Side-chain replacements in a minibinder against an Oleiphilus protein

The target is a chitin-binding type-3 domain-containing protein from Oleiphilus.

Target sequence: MTDQAITLQNISGKTILVGITYFDLSGEVLDQKQLAGTVCKVTEEDGITVQDLKQESEFTIPSSLRPWFIAPPGDYHDPISGKQVQNPDYLVTWDVYKTKESTPEGEHEWWEWRPQLANPSVGQK

Starting minibinder: SRLLYIFEEVREFALRLVERGMSPEEAIEAGREEVRRFAERLGLSEREARYLLRPVRAMIILENDRGQVVVLPSLHEYSQ

Structure prediction before any mutation:
Amino acid sequence: MTDQAITLQNISGKTILVGITYFDLSGEVLDQKQLAGTVCKVTEEDGITVQDLKQESEFTIPSSLRPWFIAPPGDYHDPISGKQVQNPDYLVTWDVYKTKESTPEGEHEWWEWRPQLANPSVGQK
Amino acid sequence: SRLLYIFEEVREFALRLVERGMSPEEAIEAGREEVRRFAERLGLSEREARYLLRPVRAMIILENDRGQVVVLPSLHEYSQ
Repeated sequence: MTDQAITLQNISGKTILVGITYFDLSGEVLDQKQLAGTVCKVTEEDGITVQDLKQESEFTIPSSLRPWFIAPPGDYHDPISGKQVQNPDYLVTWDVYKTKESTPEGEHEWWEWRPQLANPSVGQK
Repeated sequence: SRLLYIFEEVREFALRLVERGMSPEEAIEAGREEVRRFAERLGLSEREARYLLRPVRAMIILENDRGQVVVLPSLHEYSQ
């Protein structure tokens, strides 16, 4: 097994499977998405852009690598969504919260992306 | 924190159920019920219990073609 740290410089061209959970203002789950693709653009300021596996669209995630984990080898599927991903290099998770802030200038709502801090758990059927 | 510890126990509980053949959806619901049992046993406040139920509901459970089950974490830090 190669012991390599994950860096912004070595992830370009790699395949990732990303789990994203959206939460509303009350903290309830609004939506949950699984996305997969190849990392095609990496900047610290603009984030990590991923070309969808069907190459029909792009999506961008924050540049933090804290929620990136080396995927156990294999082809993955999510039985709920039906998505399948062949031998991804990494598994990535993000929680995204709708946030509201009141300032003297007014109220603003935005999406705050929070990284997961725990490693994936792996078991065997 | 004790909330993180409880979440980890519940995630392991759900993982074991899937390993034994339970569907991910059923295992997640069983995990949510396990949170309720923890809340009762340990005297968690309603707010603490609700806080745990959210990330357990949000767990993403994947299977690969080598028989592995992977539970992606979905726990944010309990707020400061």

All structures and binding effects here are model predictions, and experiments might show something different.

1. The first replacement is Leu62→Ile, in the binder's first strand, where leucine packs against the target's Leu17, Tyr76 and Leu91. The variant comes out behind the template, the best design so far, in the prediction. It cannot be placed reliably on the target. Isoleucine is equally hydrophobic but branches nearer the backbone, so this patch may be sensitive to shape.

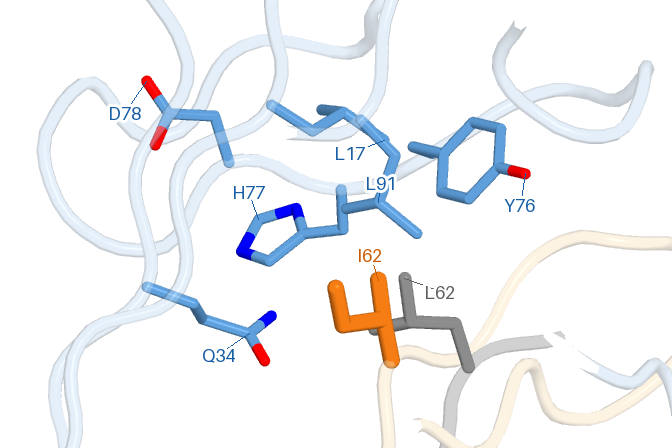
Leu62→Ile near target Leu17, Tyr76 and Leu91, with the old side chain gray, the new one orange and target residues blue. Here and below, any dashes link polar atoms that lie close in one sampled model; only those that persist from model to model count as bonds in the text.

2. Asn64→Tyr changes a residue of the same strand that lies against the target's Gly74 and Tyr76 and hydrogen-bonds to Tyr76 and the Pro73 backbone. The replacement is predicted to destabilize the complex greatly. No dependable binding mode emerges; the ring probably cannot fit where the small amide makes its bonds.

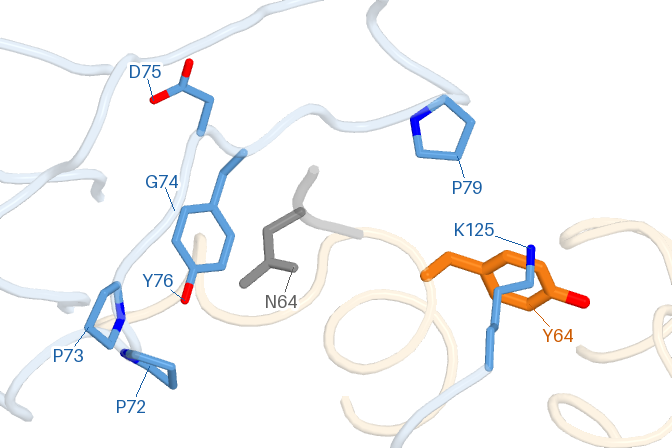
Asn64→Tyr, overlaid on the template's pose, near target Pro73, Gly74 and Tyr76.

3. Asn64→Asp keeps the size of the side chain that bonds to the target's Pro73 and Tyr76, but charges it. This variant falls far behind in the prediction, and its placement is uncertain. Aspartate cannot donate a hydrogen bond to a backbone carbonyl and brings negative charge near target Asp75. Size alone seems insufficient here.

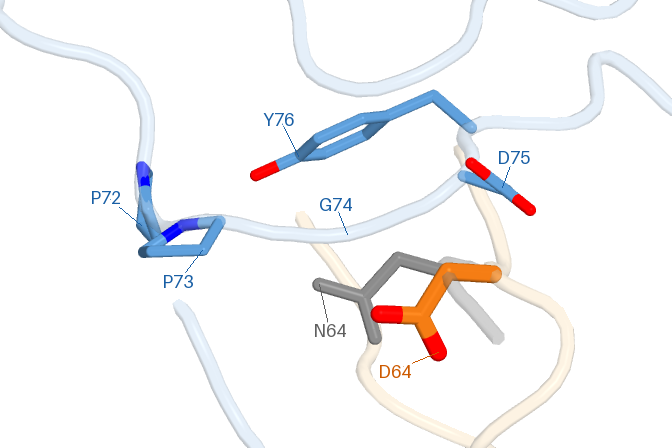
Asn64→Asp beside target Pro73, Asp75 and Tyr76.

4. In the loop between the binder's strands, Arg66→Asn replaces a residue that rests on target Pro73 and bonds through its backbone to Gln124. The prediction is essentially unchanged, and the template stays. Asparagine keeps the backbone bond and hydrogen-bonds to the target's Pro73 backbone, perhaps offsetting the lost packing.

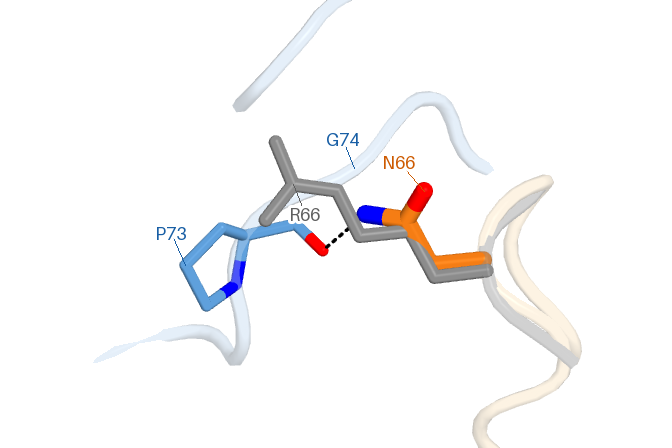
Arg66→Asn next to target Pro73 and Gly74.

5. Asp65→Gly removes a side chain in the same loop. The aspartate lies against the target's Asp75, despite their like charges, and bonds to its backbone through both side chain and main chain. A large destabilization is predicted, with no trustworthy pose. Glycine relieves the repulsion, but it gives up the side-chain bond and probably loosens the turn.

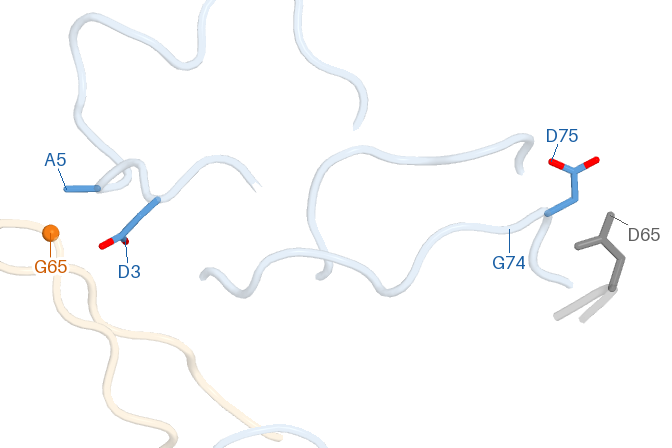
Asp65→Gly, superimposed on the template's pose, near target Gly74 and Asp75.

6. Arg11→Gln lies in the binder's first helix, where arginine hydrogen-bonds to the target's Ser121 and Asn119 backbone. The replacement is predicted to stabilize the complex and enters the template. Glutamine retains both bonds and also packs on Ser121, while binder Leu4 and Phe7 reach target Ala118. The shorter side chain may let the helix sit closer, although binder Ile60 and Leu72 lose some packing.

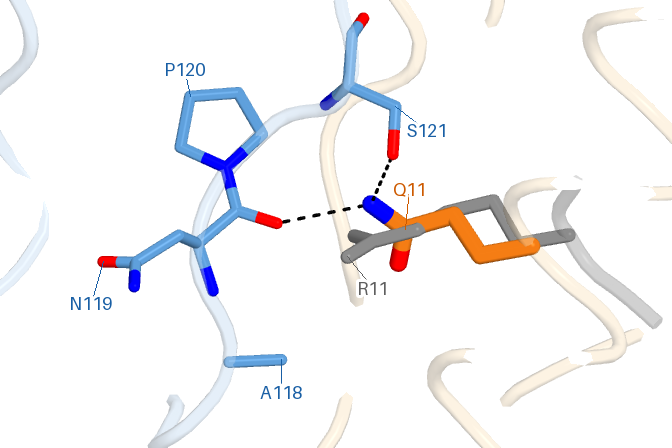
Arg11→Gln alongside target Ala118, Asn119 and Ser121.

7. Asp65→Ala puts a methyl group in place of the carboxylate that bonds to the backbone of target Asp75. The design comes out behind in the prediction. The bond between the main chains survives, but the side-chain bond and packing disappear, and binder Leu62 leaves target Leu91. The aspartate's contacts apparently outweigh its unfavorable charge.

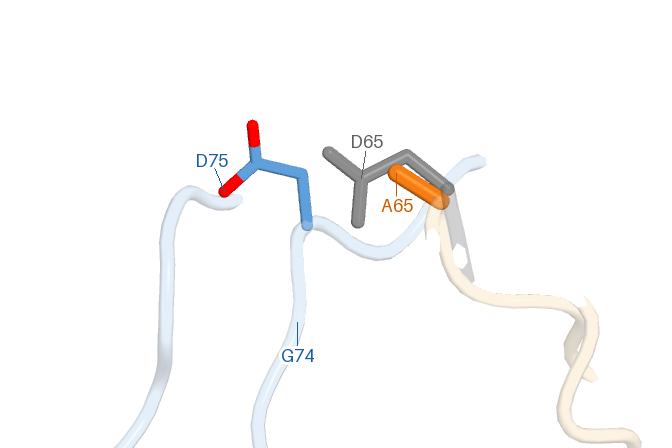
Asp65→Ala facing target Gly74 and Asp75.

8. After the binder's second strand, Ser74→His replaces a hydroxyl that hydrogen-bonds to target Asp95. The change is predicted to destabilize the complex. Histidine packs on target Thr21 and Phe23 instead, while binder Leu4 and Phe7 lose Ala118 and Gln11 loses its bond to Asn119. Accommodating the ring may displace the first helix.

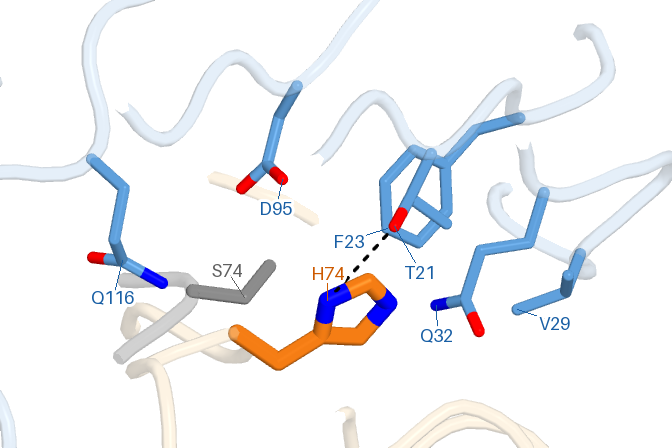
Ser74→His among target Thr21, Phe23 and Asp95.

9. Gln68→Leu alters a second-strand residue that only grazes the target's Pro72, Pro73, Gly123 and Gln124. The variant trails far behind in the prediction and finds no convincing pose. The sparse original contacts do not explain so large an effect, though a nonpolar group may be ill suited to the nearby backbone polar atoms.

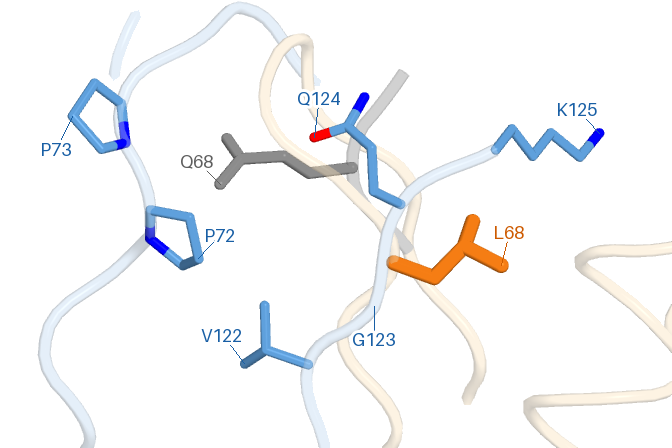
Gln68→Leu, laid over the template's pose, near target Pro72, Pro73, Gly123 and Gln124.

10. Glu19→Ala shortens a first-helix side chain that packs on target Gly123 and Gln124 and bonds to the Gln124 backbone. The complex is predicted to be less stable. Alanine scarcely reaches the target, and binder Glu63 loses its packing on Lys125. Glutamate's reach probably helps secure the end of the target chain.

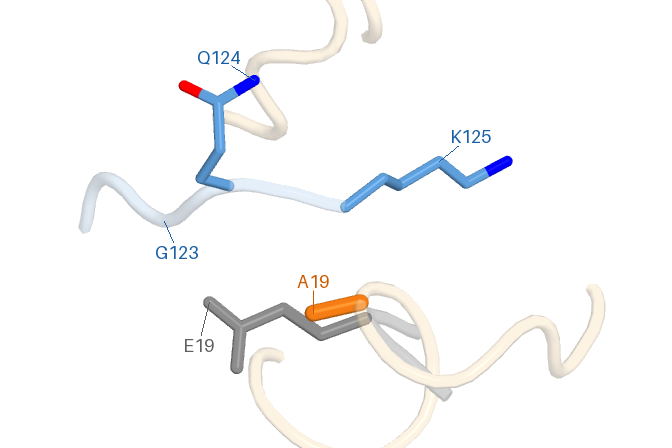
Glu19→Ala opposite target Gly123, Gln124 and Lys125.

11. Leu75→Lys introduces a charge in the binder's tail, at a residue whose backbone bonds to that of target Leu117. This step is predicted to destabilize the complex severely. The backbone now bonds to target Gln116 instead, binder Leu4 and Phe7 leave Ala118, and Ala58 leaves Phe23. Leucine may hold the tail in a position that supports these other contacts.

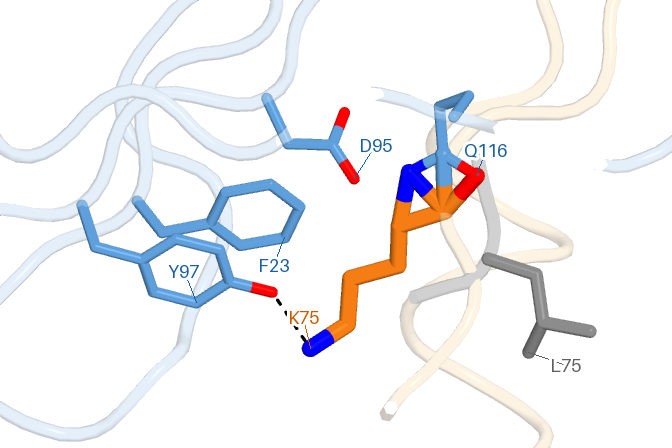
Leu75→Lys near target Asp95, Tyr97 and Gln116.

12. With Phe7→Glu, a carboxylate replaces the first-helix ring that rests on target Ala118. In the prediction, the template stays ahead. Glutamate makes no lasting contact with the target, and binder Gln11 no longer packs on Ser121. A charged group is presumably a poor partner for alanine's methyl.

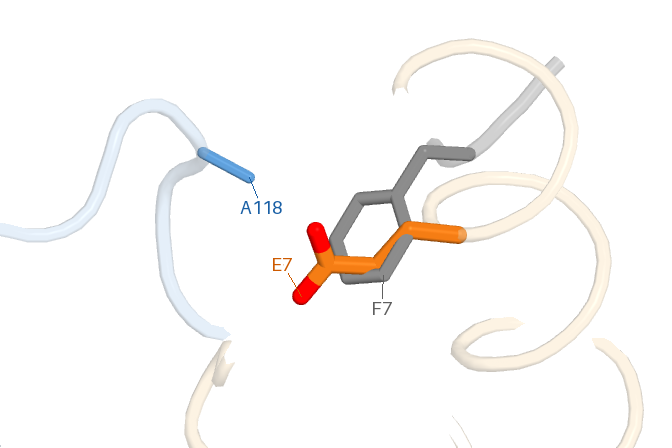
Phe7→Glu beside target Ala118.

13. Asp65→Tyr places an aromatic ring where the binder's aspartate packs and hydrogen-bonds against target Asp75. The variant comes out far behind in the prediction, without a reliable pose. Since glycine and alanine also lose ground, the turn seems to depend on a short side chain that can accept a hydrogen bond.

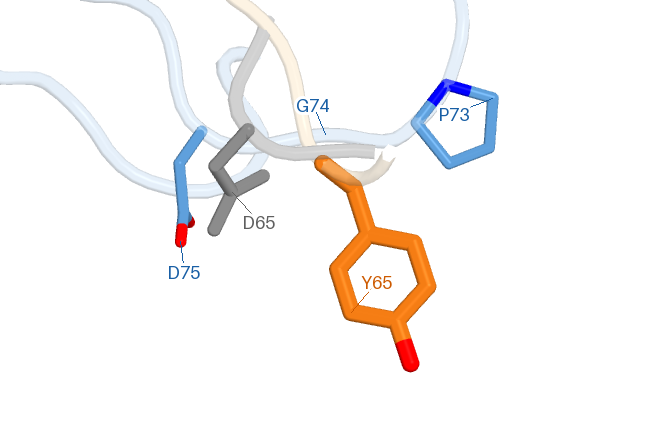
Asp65→Tyr near target Pro73, Gly74 and Asp75.

14. Pro73→Leu changes the binder proline that follows the second strand and nestles against target Gln116, Ala118, Asn119 and Pro120. Strong destabilization is predicted. Leucine makes only a backbone bond to Gln116, binder Phe7 and Gln11 lose packing, and new contacts appear as far away as target Pro79. The binder seems to shift without the compact, rigid ring.

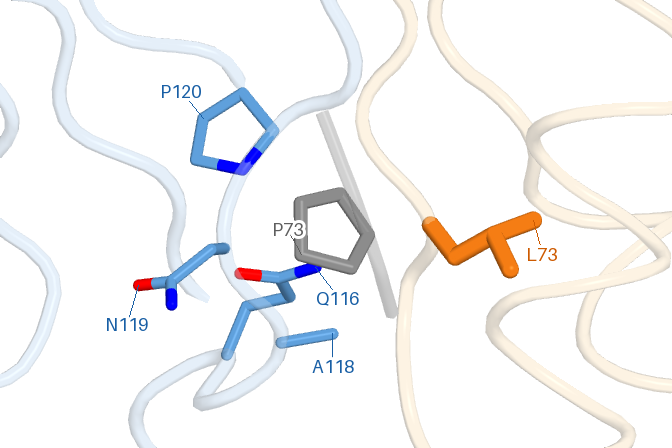
Binder Pro73→Leu amid target Gln116, Ala118, Asn119 and Pro120.

15. Arg66→Leu replaces the loop arginine, which in this template touches target Pro73 and Gly74 and bonds through its backbone to Gln124. The two designs come out about level in the prediction, so arginine stays. Leucine preserves only the backbone bond, suggesting that arginine's charge and packing contribute little.

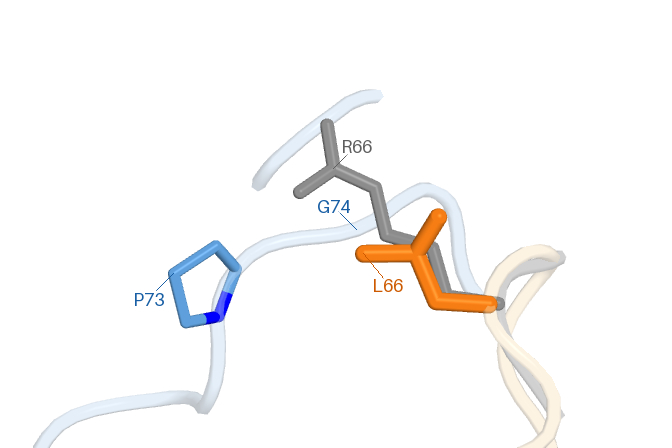
Arg66→Leu by target Pro73 and Gly74.

16. Glu19→Gly removes the helix side chain that reaches target Gly123 and Gln124. The replacement is predicted to destabilize the complex sharply, and the binding mode becomes uncertain. Like alanine, glycine cannot make the side-chain bond; its low helix propensity may explain the heavier penalty.

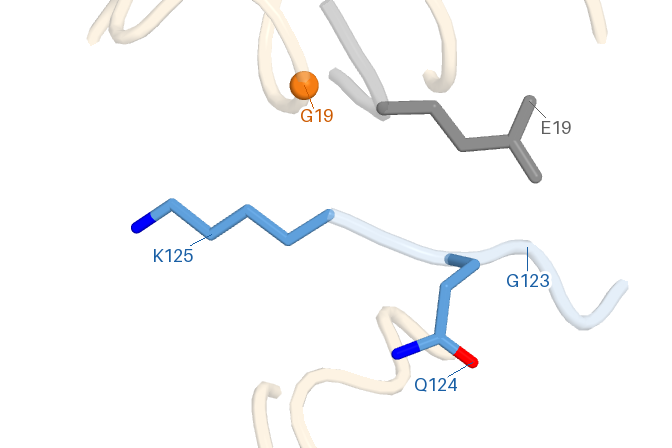
Glu19→Gly, overlaid on the template's pose, near target Gly123, Gln124 and Lys125.

17. Gln68→Asn takes one methylene from the strand residue that lightly brushes the target around Pro72 and Gln124. This design comes out ahead in the prediction and becomes the template. Asparagine packs on target Pro72 and hydrogen-bonds to Gln124. The shorter amide seems better positioned than glutamine's, and it offers a bond that leucine cannot.

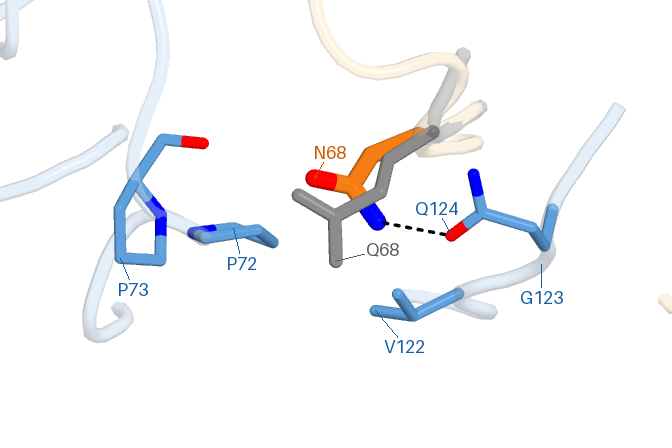
Gln68→Asn between target Pro72 and Gln124.

18. Arg66→Asn is now made with Gln11 and Asn68 present. The arginine again rests on target Pro73, with its backbone bonded to Gln124. The replacement is predicted to stabilize the complex and is kept. Asparagine bonds to the target's Pro73 backbone and preserves the Gln124 bond, just as in step 4, so these contacts do not explain the different result. Neighboring Asn68 may help position the loop, but its influence is not separated from that of Gln11.

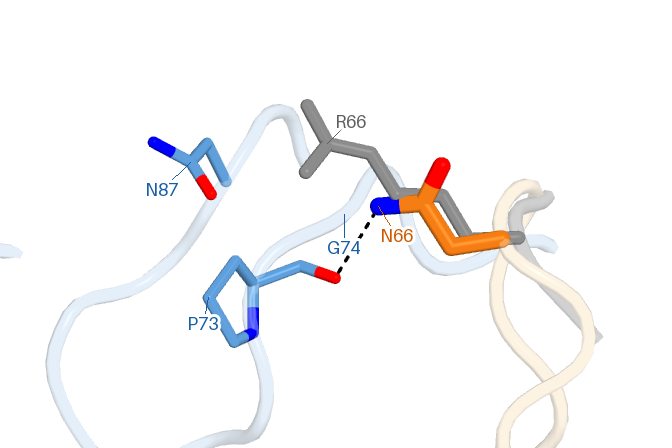
Arg66→Asn near target Pro73, Gly74 and Asn87.

The best design overall carries Arg11→Gln, Arg66→Asn and Gln68→Asn. It comes out far ahead of the starting minibinder in the prediction, with a confidently modelled interface.

Final minibinder: SRLLYIFEEVQEFALRLVERGMSPEEAIEAGREEVRRFAERLGLSEREARYLLRPVRAMIILENDNGNVVVLPSLHEYSQ

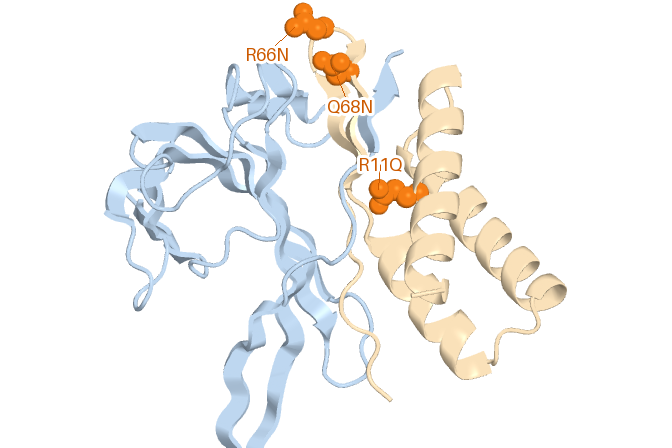
The final complex, with the target pale blue, the binder pale orange and side chains that differ from the start as orange spheres.

Against this target, the predictions favor a binder strand that pairs with the backbone from Ser121 to Lys125, here through Gly67, Val69 and Val71. Beside it they favor short polar side chains that bond to the target's Pro73–Tyr76 segment and Gln124: asparagine at binder positions 64 and 68, aspartate at 65, and, in the final context, asparagine at the more tolerant position 66. The first helix does best with glutamine at 11 against target Ser121 and glutamate at 19 reaching Gln124.

The preferred nonpolar contacts are binder Leu62 on target Tyr76 and Leu91, Phe7 on Ala118, and Pro73 against the Gln116–Pro120 loop. In the binder's tail, a small hydroxyl at 74 suits target Asp95, and leucine is favored at 75. The predictions disfavor bulky rings at 64, 65 and 74, charge at 7, 64 and 75, isoleucine at 62, leucine at 68 and 73, and truncation at 19 or 65, even where it removes an apparent charge repulsion.